# Design review: a minibinder for a Methanobrevibacter DUF1795 protein

The target was a DUF1795 domain-containing protein from Methanobrevibacter, possibly a single domain of it. The site covered a face of its strands and the adjoining helices and loops. All structures and outcomes described here were predicted by a model, and none was measured.

Target sequence: MSNLNTCSNEKLSFKYSDEWELEEVPLENNPDCIATLSYEDGSLLNVIAFQSEMPSLDDFKEIIEESLLNDNAEIVSSEIANVGKRQTIQIHSKISIPEIDFEMFSVVFLEEGFVYIFELRTVSDIVSKFMEIVRTIEILE

Starting binder, 94 residues: GYRIIEKTFDSFDEVVKALMKINSYNDYADIELDDVEVEDAEDEDERTLTVYIVVRNGDDEDLYIFTFVVPKDDVDDVIESVIKLLNVPSLAKL

Modelled complex:
């Protein structure tokens, strides 16, 4: 029986297993960073929320894809897919780094004038562990 | 404010973990590779690398100074890896 920890603030909540550690972020000027979680392999999950003028989800996805390509990232997959009832942008990308399998998995959604980003940086195959967290997201009023 | 964080690493694998953590700050701060110095190590077939990384967040600035030893034939690949790890793009900055 595993216990789930809850991370919550005024904007959102999510749950994570004891496989992850909540990091202390140097936050004096980082109000947009909700949380940073580390996995034992060195993988890192950032949870970011900020207020922004928002295009549609489709338009925002195109902006993200263009930015990744301009930075020479390989887009392995990019789609709009639901997490529960919520539409999200889901992007899997890679960066070619000598002898390192560096991958990013990003889940992005828009809610009430905010952009929410769950972004995994990983050198191992833990996307299923990441998605376990993503499936627990609740947006708070 | 201004902070200096110095660390000497026993292996490049541990450097990679530290660089990934620094790159995660790119979601809310500015990261700059300031300099890379290459010096002879005690072993003739090795080199000591010192990597200087600046993380800026508003008026705060942190300087990371990472020191580690690599085989001399690996120096160019290690520098490329450092540069690429620190320049991973952030979706939070669109």
């Amino acid at each position: 029986m595993s216990n789930l920890n809850t991370c919550s603030n005024e904007k959102l909540s999510f749950k994570y297993s004891d496989e992850w550690e909540l990091e202390e972020v140097p936050l004096e000027n980082n109000p947009d960073c909700i949380a940073t979680l580390s996995y034992e392999d060195g993988s890192l999950l950032n949870v970011i929320a900020f207020q922004s003028e928002m295009p549609s989800l489709d338009d925002f996805k195109e902006i993200i894809e263009e930015s990744l390509l301009n930075d020479n990232a390989e887009i392995v997959s990019s789609e709009i897919a639901n997490v529960g009832k919520r539409q999200t942008i889901q992007i899997h990308s890679k960066i070619s780094i000598p002898e390192i399998d560096f991958e990013m998995f990003s889940v992005v959604f828009l809610e009430e004038g905010f952009v929410y980003i769950f972004e995994l940086r990983t050198v191992s195959d833990i996307v299923s562990k990441f998605m376990e967290i993503v499936r627990t997201i609740e947006i708070l009023e | 404010g201004y902070r200096i964080i110095e660390k000497t690493f026993d292996s490049f694998d541990e450097v990679v973990k530290a660089l990934m953590k620094i790159n995660s700050y790119n979601d809310y701060a500015d990261i700059e590779l300031d300099d890379v110095e290459v010096e002879d190590a005690e072993d003739e077939d090795e080199r000591t690398l010192t990597v200087y990384i600046v993380v800026r967040n508003g008026d705060d600035e942190d300087l990371y100074i990472f020191t580690f030893v690599v085989p001399k034939d690996d120096v160019d690949d290690v520098i490329e890896s450092v540069i690429k790890l620190l320049n991973v793009p952030s979706l939070a900055k669109l």

Replacements always refer to the binder. Each candidate was built on, and compared with, the baseline, meaning the best design so far.

## The binder's helices and neighbouring loops

In the model, p.Tyr28Gly + p.Lys84Met seemed to leave affinity intact. Glycine gave up the loop tyrosine's contacts with target Val25, Asn30 and Cys33. In the second helix, methionine still touched target Ile97 but could not hydrogen-bond to the target Ser96 backbone. Neither lost interaction appeared essential.

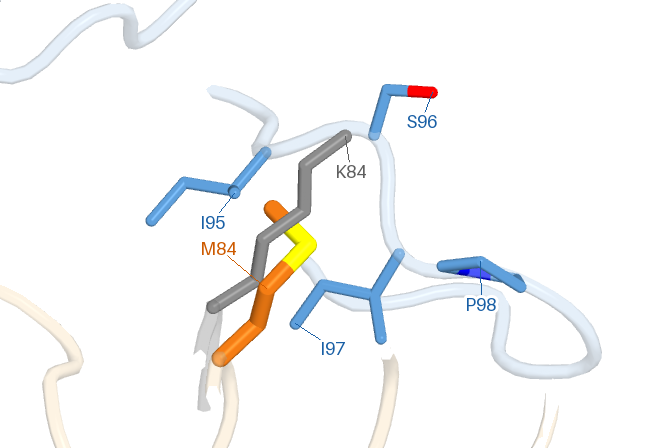
The p.Lys84Met replacement near target Ser96 and Ile97, with the old side chain gray, the new one orange and target residues blue. Here and below, any dashes link polar atoms that lie close in one sampled model; a bond that most other predictions lack is treated as absent in the text.

One would expect p.Met20Ala + p.Glu80Met + p.Ser81Trp + p.Lys84Thr to bind far more weakly than the baseline. Met20, in the first helix, had reached target Phe102, Arg121, Thr122 and Val123, while alanine reached only Phe102, probably leaving a gap. The second helix also lost its hydrogen bonds to the backbone of target Ser96 and Pro98.

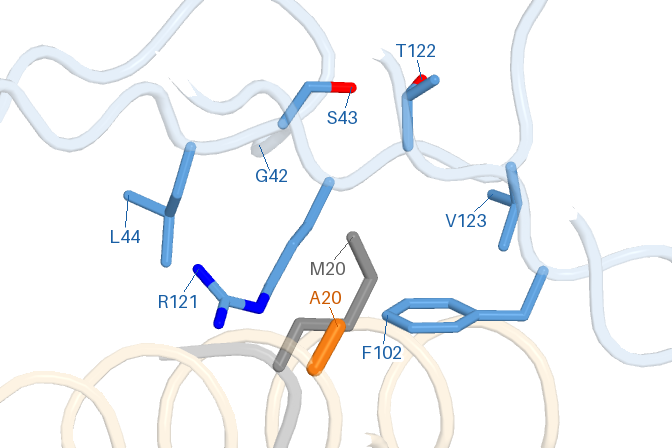
The p.Met20Ala replacement near target Phe102, Arg121 and Val123.

For p.Asn57Phe + p.Asp60Asn, the predicted effect was inconsequential. These strand residues had hydrogen-bonded to target Asn30 and Asn29, respectively. Their successors only grazed that edge, suggesting that the bonds contributed little.

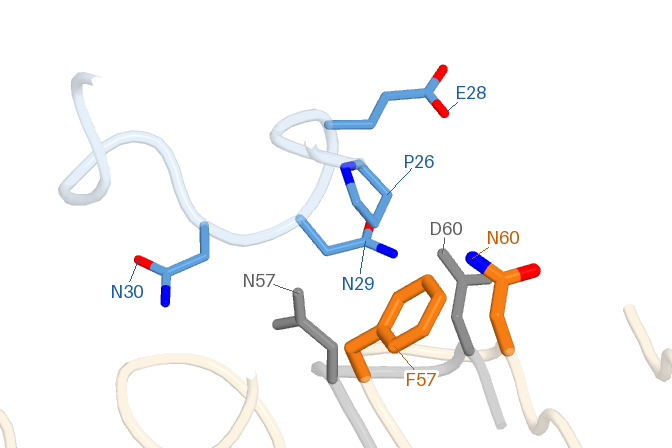
The p.Asn57Phe + p.Asp60Asn replacements near target Asn29 and Asn30.

After p.Ser24Phe + p.Asp27Ala + p.Glu80Lys + p.Leu91Ser, computed affinity was far lower. Phe24 put a bulky ring against target Leu44 and Asn46, and Ala27 lost the salt bridge to target Arg121. In the binder's tail, Ser91 hydrogen-bonded to target Glu119 but gave up leucine's hydrophobic contacts with target Ile64 and Leu68. Crowding and lost burial were both plausible causes.

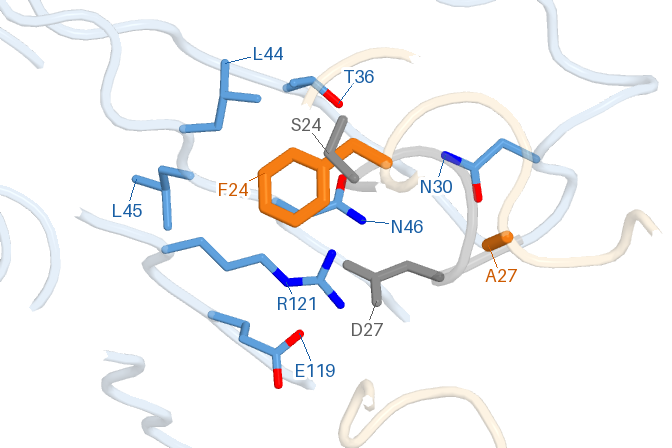
The p.Ser24Phe + p.Asp27Ala replacements near target Leu44, Asn46 and Arg121.

With p.Lys21Phe + p.Pro89Leu, binding dropped sharply, per the model. Lys21 had paired with target Glu23, and Pro89 had rested against target Asp71, Ile95 and Met104. The candidate could not be placed reliably, so no new contacts could explain the result.

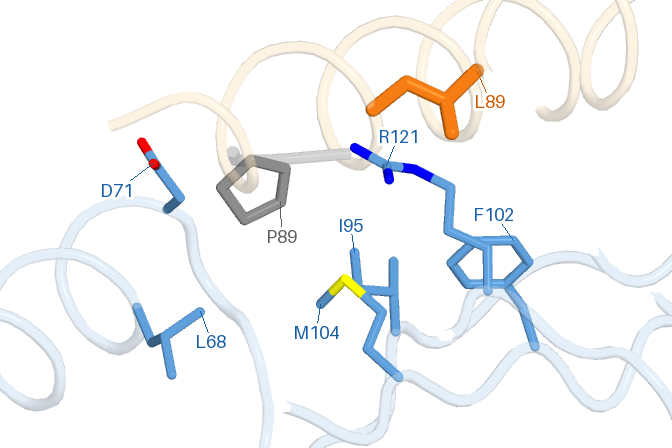
The p.Pro89Leu replacement, overlaid on the earlier pose, near target Asp71, Ile95 and Met104.

The candidate p.Tyr28Gly + p.Glu80Trp was a predicted improvement and became the baseline. Gly28 had no stable partner, and Trp80 only brushed target Pro98, which glutamate had contacted. Binder Tyr25 gained a hydrogen bond to target Glu23, but that had also happened in the neutral first candidate. The contacts did not explain the gain.

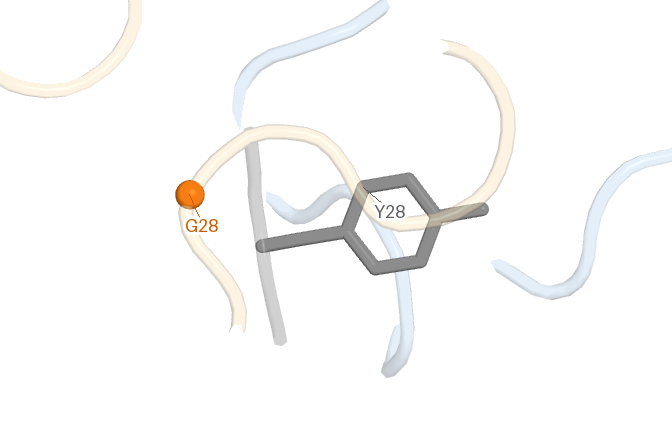
The p.Tyr28Gly replacement, with the old binder overlaid on the new pose and no target residue close enough to draw.

## The first helix and the tail

The pair p.Tyr25Leu + p.Asp27Val seemed to enhance modelled affinity and was carried forward. Leu25 kept hydrophobic contact with target Val25 and Thr36, while binder Lys21 regained its salt bridge to target Glu23. Val27 lay against target Asn30. It gave up aspartate's bonds to target Asn46 and Arg121 but removed a negative charge near target Glu119, which may have relieved repulsion.

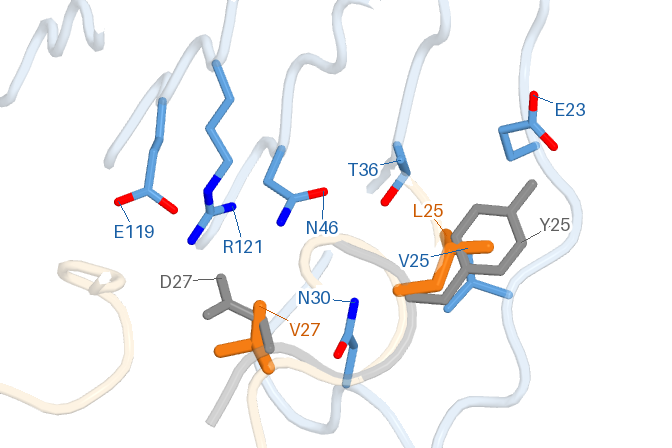
The p.Tyr25Leu + p.Asp27Val replacements near target Val25, Asn30, Thr36 and Glu119.

The p.Lys17Arg + p.Ala92Leu candidate would be expected to bind much more weakly. Arg17, in the first helix, kept contact with target Gly42 but lost Asp41. In the tail, Leu92 extended beyond target Ile48 to Asp32. A larger hydrophobic group beside that carboxylate may have been unfavorable, though neither replacement was tested alone.

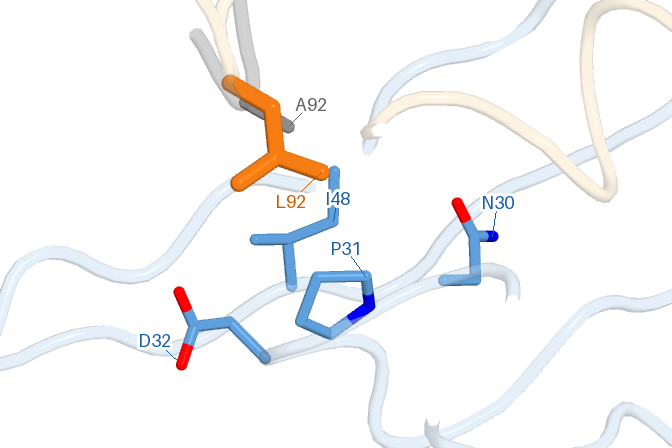
The p.Ala92Leu replacement near target Asp32 and Ile48.

The computed verdict on p.Lys21Ala + p.Val88Ile + p.Pro89Thr + p.Leu94Met was detrimental. Ala21 lost the salt bridge to target Glu23, while Ile88 stayed against target Ile95 and Phe102. Thr89 traded contact with target Ile95 and Met104 for hydrogen bonding to Asp71, and Met94 left target Phe60. The new polar bonding apparently did not offset the losses.

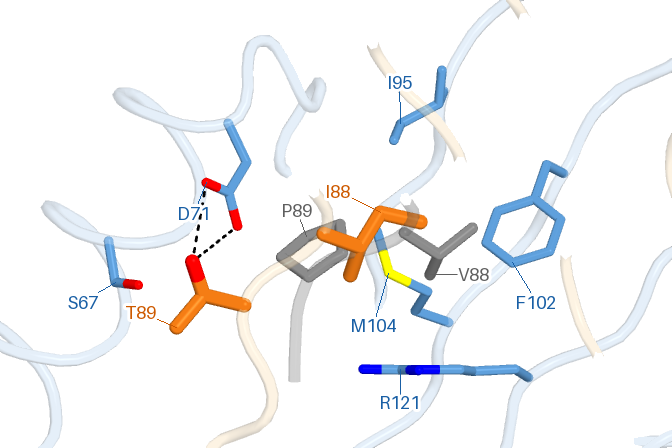
The p.Val88Ile + p.Pro89Thr replacements near target Asp71, Ile95 and Phe102.

After p.Met20Ile + p.Ser24Ala + p.Asn57Phe + p.Asp74Lys, predicted affinity was higher, and this became the baseline. Ile20 sat among target Leu44, Phe102 and Arg121. Ala24 lost serine's hydrogen bond to target Arg121 but kept its backbone bonds to target Asn30 and Asn46. Phe57 touched target Glu28 and Asn29, and in a binder loop Lys74 turned a repulsion with target Glu99 into a salt bridge. Closer hydrophobic fit and better charge matching could both have helped.

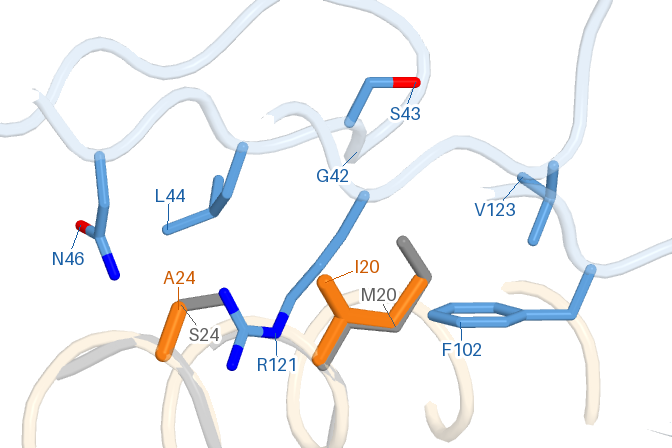
The p.Met20Ile + p.Ser24Ala replacements near target Leu44, Asn46, Phe102 and Arg121.

With p.Ile20Lys + p.Leu94Trp, modelled binding fell steeply, and no dependable pose emerged. Lysine may have put charge into the largely hydrophobic patch beside target Arg121. Tryptophan may also have been too large for leucine's place against target Phe60 and Ile64.

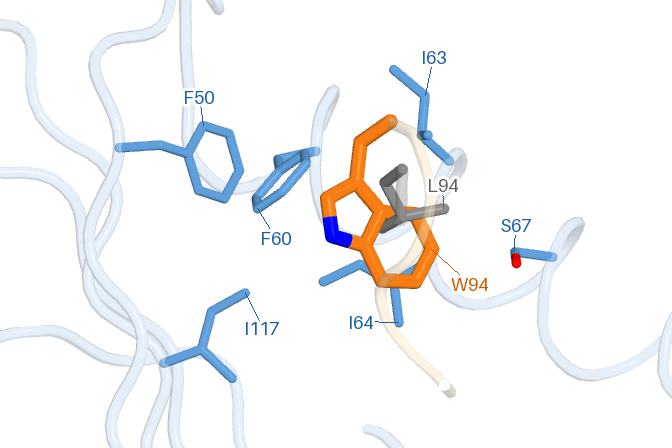
The p.Leu94Trp replacement near target Phe60 and Ile64.

## Contacts from target Glu23 to the Ser96–Ile100 loop

The reversions p.Leu25Tyr + p.Trp80Glu made about no predicted difference from the baseline. Tyr25 hydrogen-bonded to target Glu23 as binder Lys21 lost its salt bridge there, possibly an even trade. Glu80 touched target Pro98 as tryptophan had, suggesting that the large ring was dispensable.

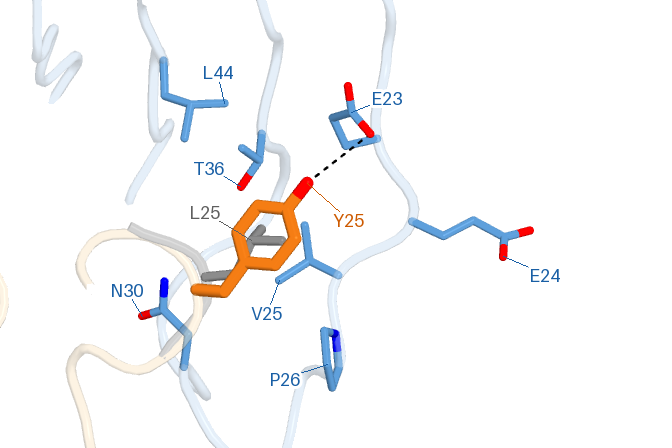
The p.Leu25Tyr replacement near target Glu23, Val25 and Thr36.

Affinity seemed intact in the model after p.Lys84Trp + p.Leu85Val. Both residues touched target Ile97, although Trp84 lost the hydrogen bond to target Ser96 and Val85 fell short of target Ile100 and Phe102. This part of the second helix appeared to tolerate some change in size.

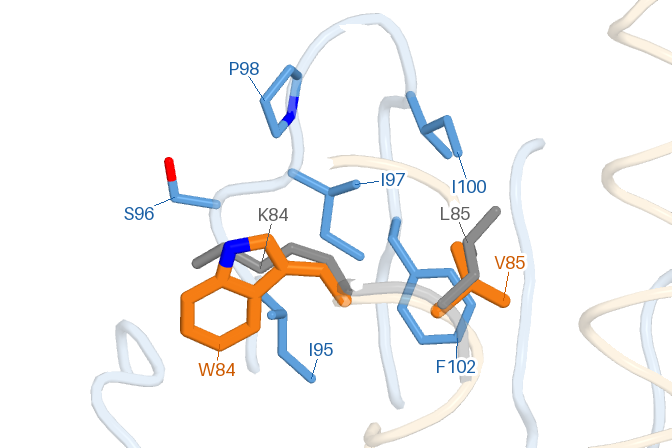
The p.Lys84Trp + p.Leu85Val replacements near target Ile97, Ile100 and Phe102.

One would expect p.Leu91Phe + p.Leu94Phe to bind more weakly than the baseline. Phe91 kept target Ile64 and the backbone bond to target Glu119 but exchanged Ile117 for Leu68. Phe94 kept target Phe60 and reached Phe50 and Ile63, losing Ile64. Since the tail stayed hydrophobic, the rigid rings probably fitted less well.

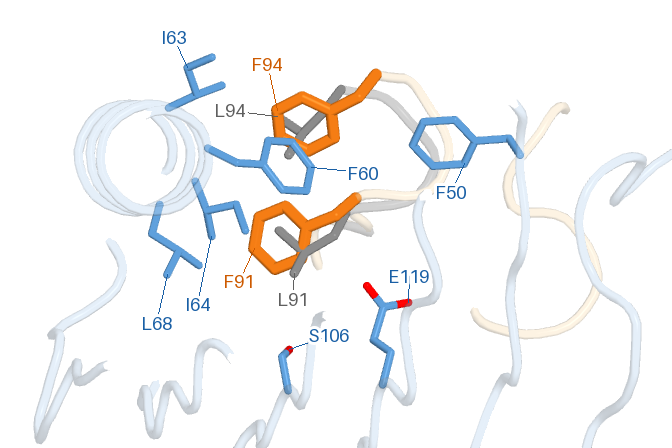
The p.Leu91Phe + p.Leu94Phe replacements near target Phe50, Phe60, Ile64 and Leu68.

The combination p.Ile20Lys + p.Ala24Ser + p.Leu25Phe + p.Val27Ala was predicted to be strongly detrimental. Lys20 lost target Phe102 and Arg121 and only skimmed Leu44 and Val123. Ser24 also lost target Arg121, and Ala27 hardly reached target Asn30, although Phe25 retained leucine's partners. A second poor result with Lys20 supported a hydrophobic preference there without isolating it.

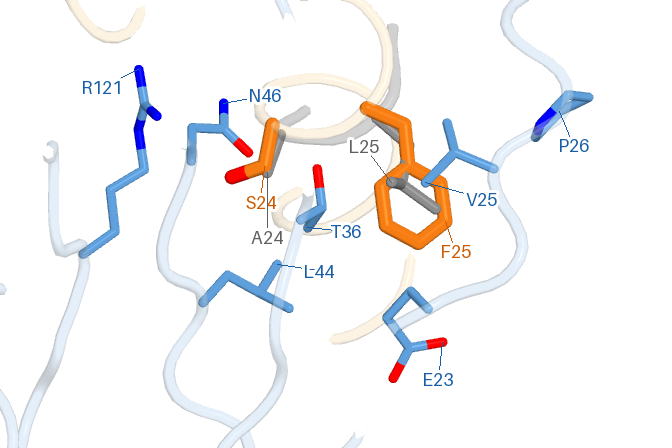
The p.Leu25Phe + p.Ala24Ser replacements near target Val25, Thr36, Leu44 and Asn46.

## Around target Asp71, Ile95 and Arg121

After p.Lys21Tyr + p.Lys84Gln + p.Val88Glu + p.Pro89Asn, computed affinity was much lower. Tyr21 exchanged the salt bridge to target Glu23 for a hydrogen bond, Gln84 lost the bond to target Ser96, and Asn89 lost target Ile95. Glu88 formed a salt bridge with target Arg121 but lay against hydrophobic target Ile95, Phe102 and Met104. Shielding that charge from water may have cost more than the pairing returned.

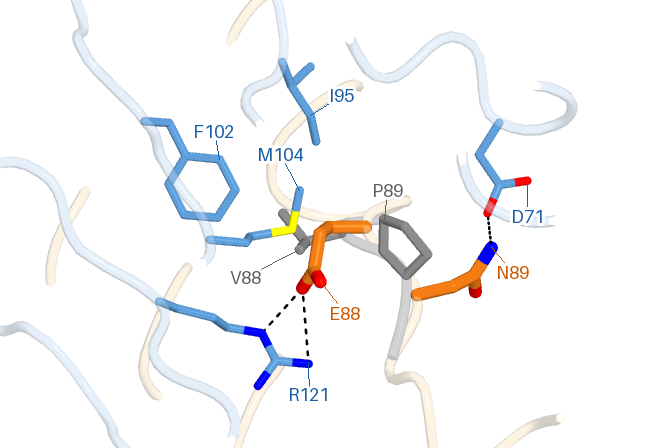
The p.Val88Glu + p.Pro89Asn replacements near target Ile95, Phe102, Met104 and Arg121.

With p.Lys17His + p.Pro89Phe, binding held about steady, per the model. His17 hydrogen-bonded to the target Asp41 backbone and stayed beside Gly42. Phe89 kept target Asp71 and touched Ser67 instead of Ile95. Proline was therefore not indispensable here.

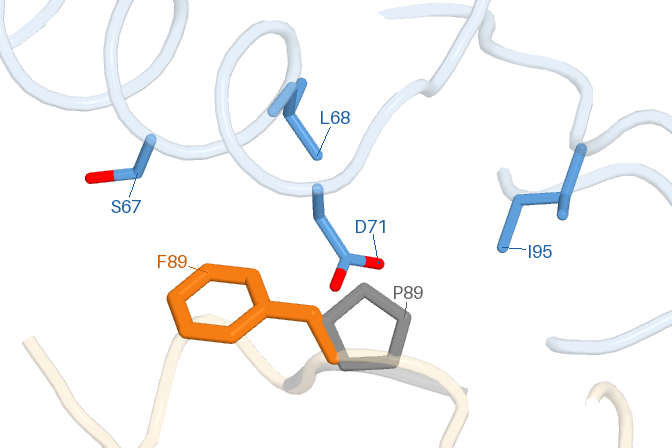
The p.Pro89Phe replacement near target Ser67, Asp71 and Ile95.

The candidate p.Asn26Tyr + p.Trp80Met was a large predicted regression. Just after the first helix, Tyr26 touched target Asn29 without asparagine's hydrogen bond, while Met80 kept contact with target Pro98. Binder Ile20 and Ala24 both lost target Arg121, so the helix may have shifted.

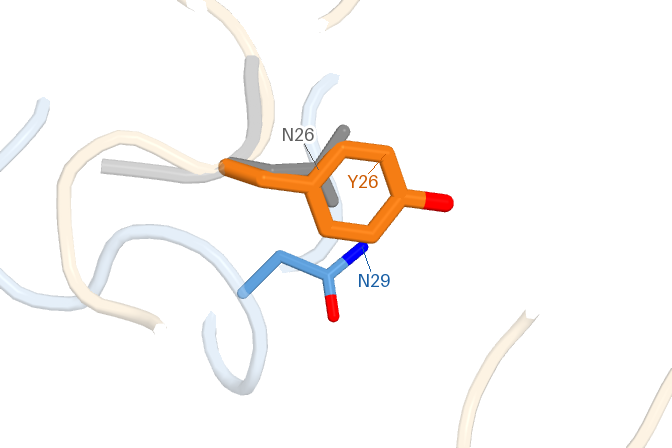
The p.Asn26Tyr replacement near target Asn29.

The set p.Ala24Glu + p.Val27Leu + p.Lys84Thr + p.Pro89Trp seemed to diminish modelled affinity greatly. Glu24 gained a salt bridge to target Arg121 but brought negative charge near target Glu119, a possible penalty. Leu27 stayed against target Asn30, and Thr84 lost the bond to target Ser96. Bulky Trp89 left target Ile95 for Ser67 and Leu68, while binder Leu94 lost target Ile64.

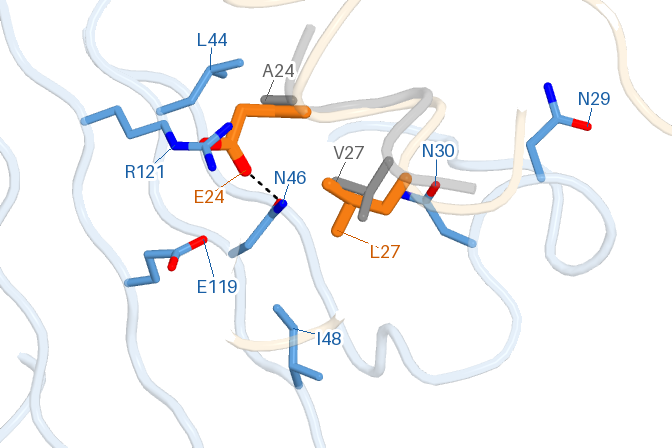
The p.Ala24Glu + p.Val27Leu replacements near target Asn30, Asn46, Glu119 and Arg121.

## The whole interface

The best design carried p.Met20Ile + p.Ser24Ala + p.Tyr25Leu + p.Asp27Val + p.Tyr28Gly + p.Asn57Phe + p.Asp74Lys + p.Glu80Trp. It was predicted to bind far better than the starting binder, with a confidently modelled interface.

Final sequence: GYRIIEKTFDSFDEVVKALIKINALNVGADIELDDVEVEDAEDEDERTLTVYIVVRFGDDEDLYIFTFVVPKDKVDDVIWSVIKLLNVPSLAKL

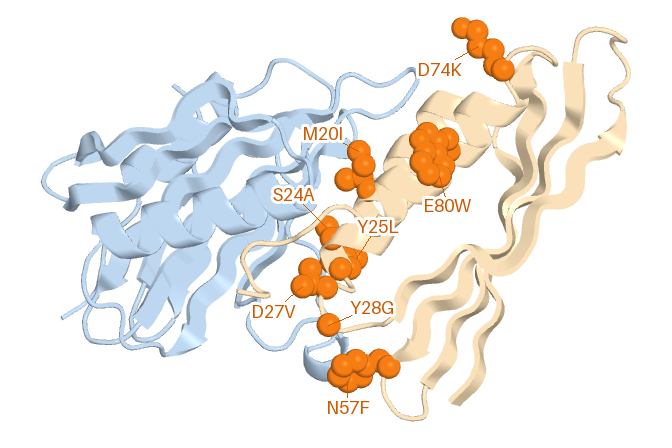
The final complex, with the target pale blue, the binder pale orange and side chains that differ from the start as orange spheres.

Because replacements came in groups, preferences at single positions remained inferences. The predictions favored a first helix with hydrophobic isoleucine at 20, against target Leu44, Phe102 and Arg121, and small alanine at 24, its backbone bonded to target Asn30 and Asn46. They also favored Asn26 facing target Asn29, uncharged Val27, and positive Lys74 opposite target Glu99. In the tail, they favored moderately sized hydrophobic residues: Val88 against target Ile95, Phe102 and Met104, and Leu91 and Leu94 against the surface formed by target Phe60, Ile64 and Ile117. Binder positions 17, 25, 57, 80, 84, 85 and 89 each accepted some variation.

The predictions argued against alanine or lysine at 20, bulk at 24 or 92, and aromatic rings at 91 and 94. They also disfavored glutamate at 24 or 88, where a salt bridge to target Arg121 did not rescue either candidate.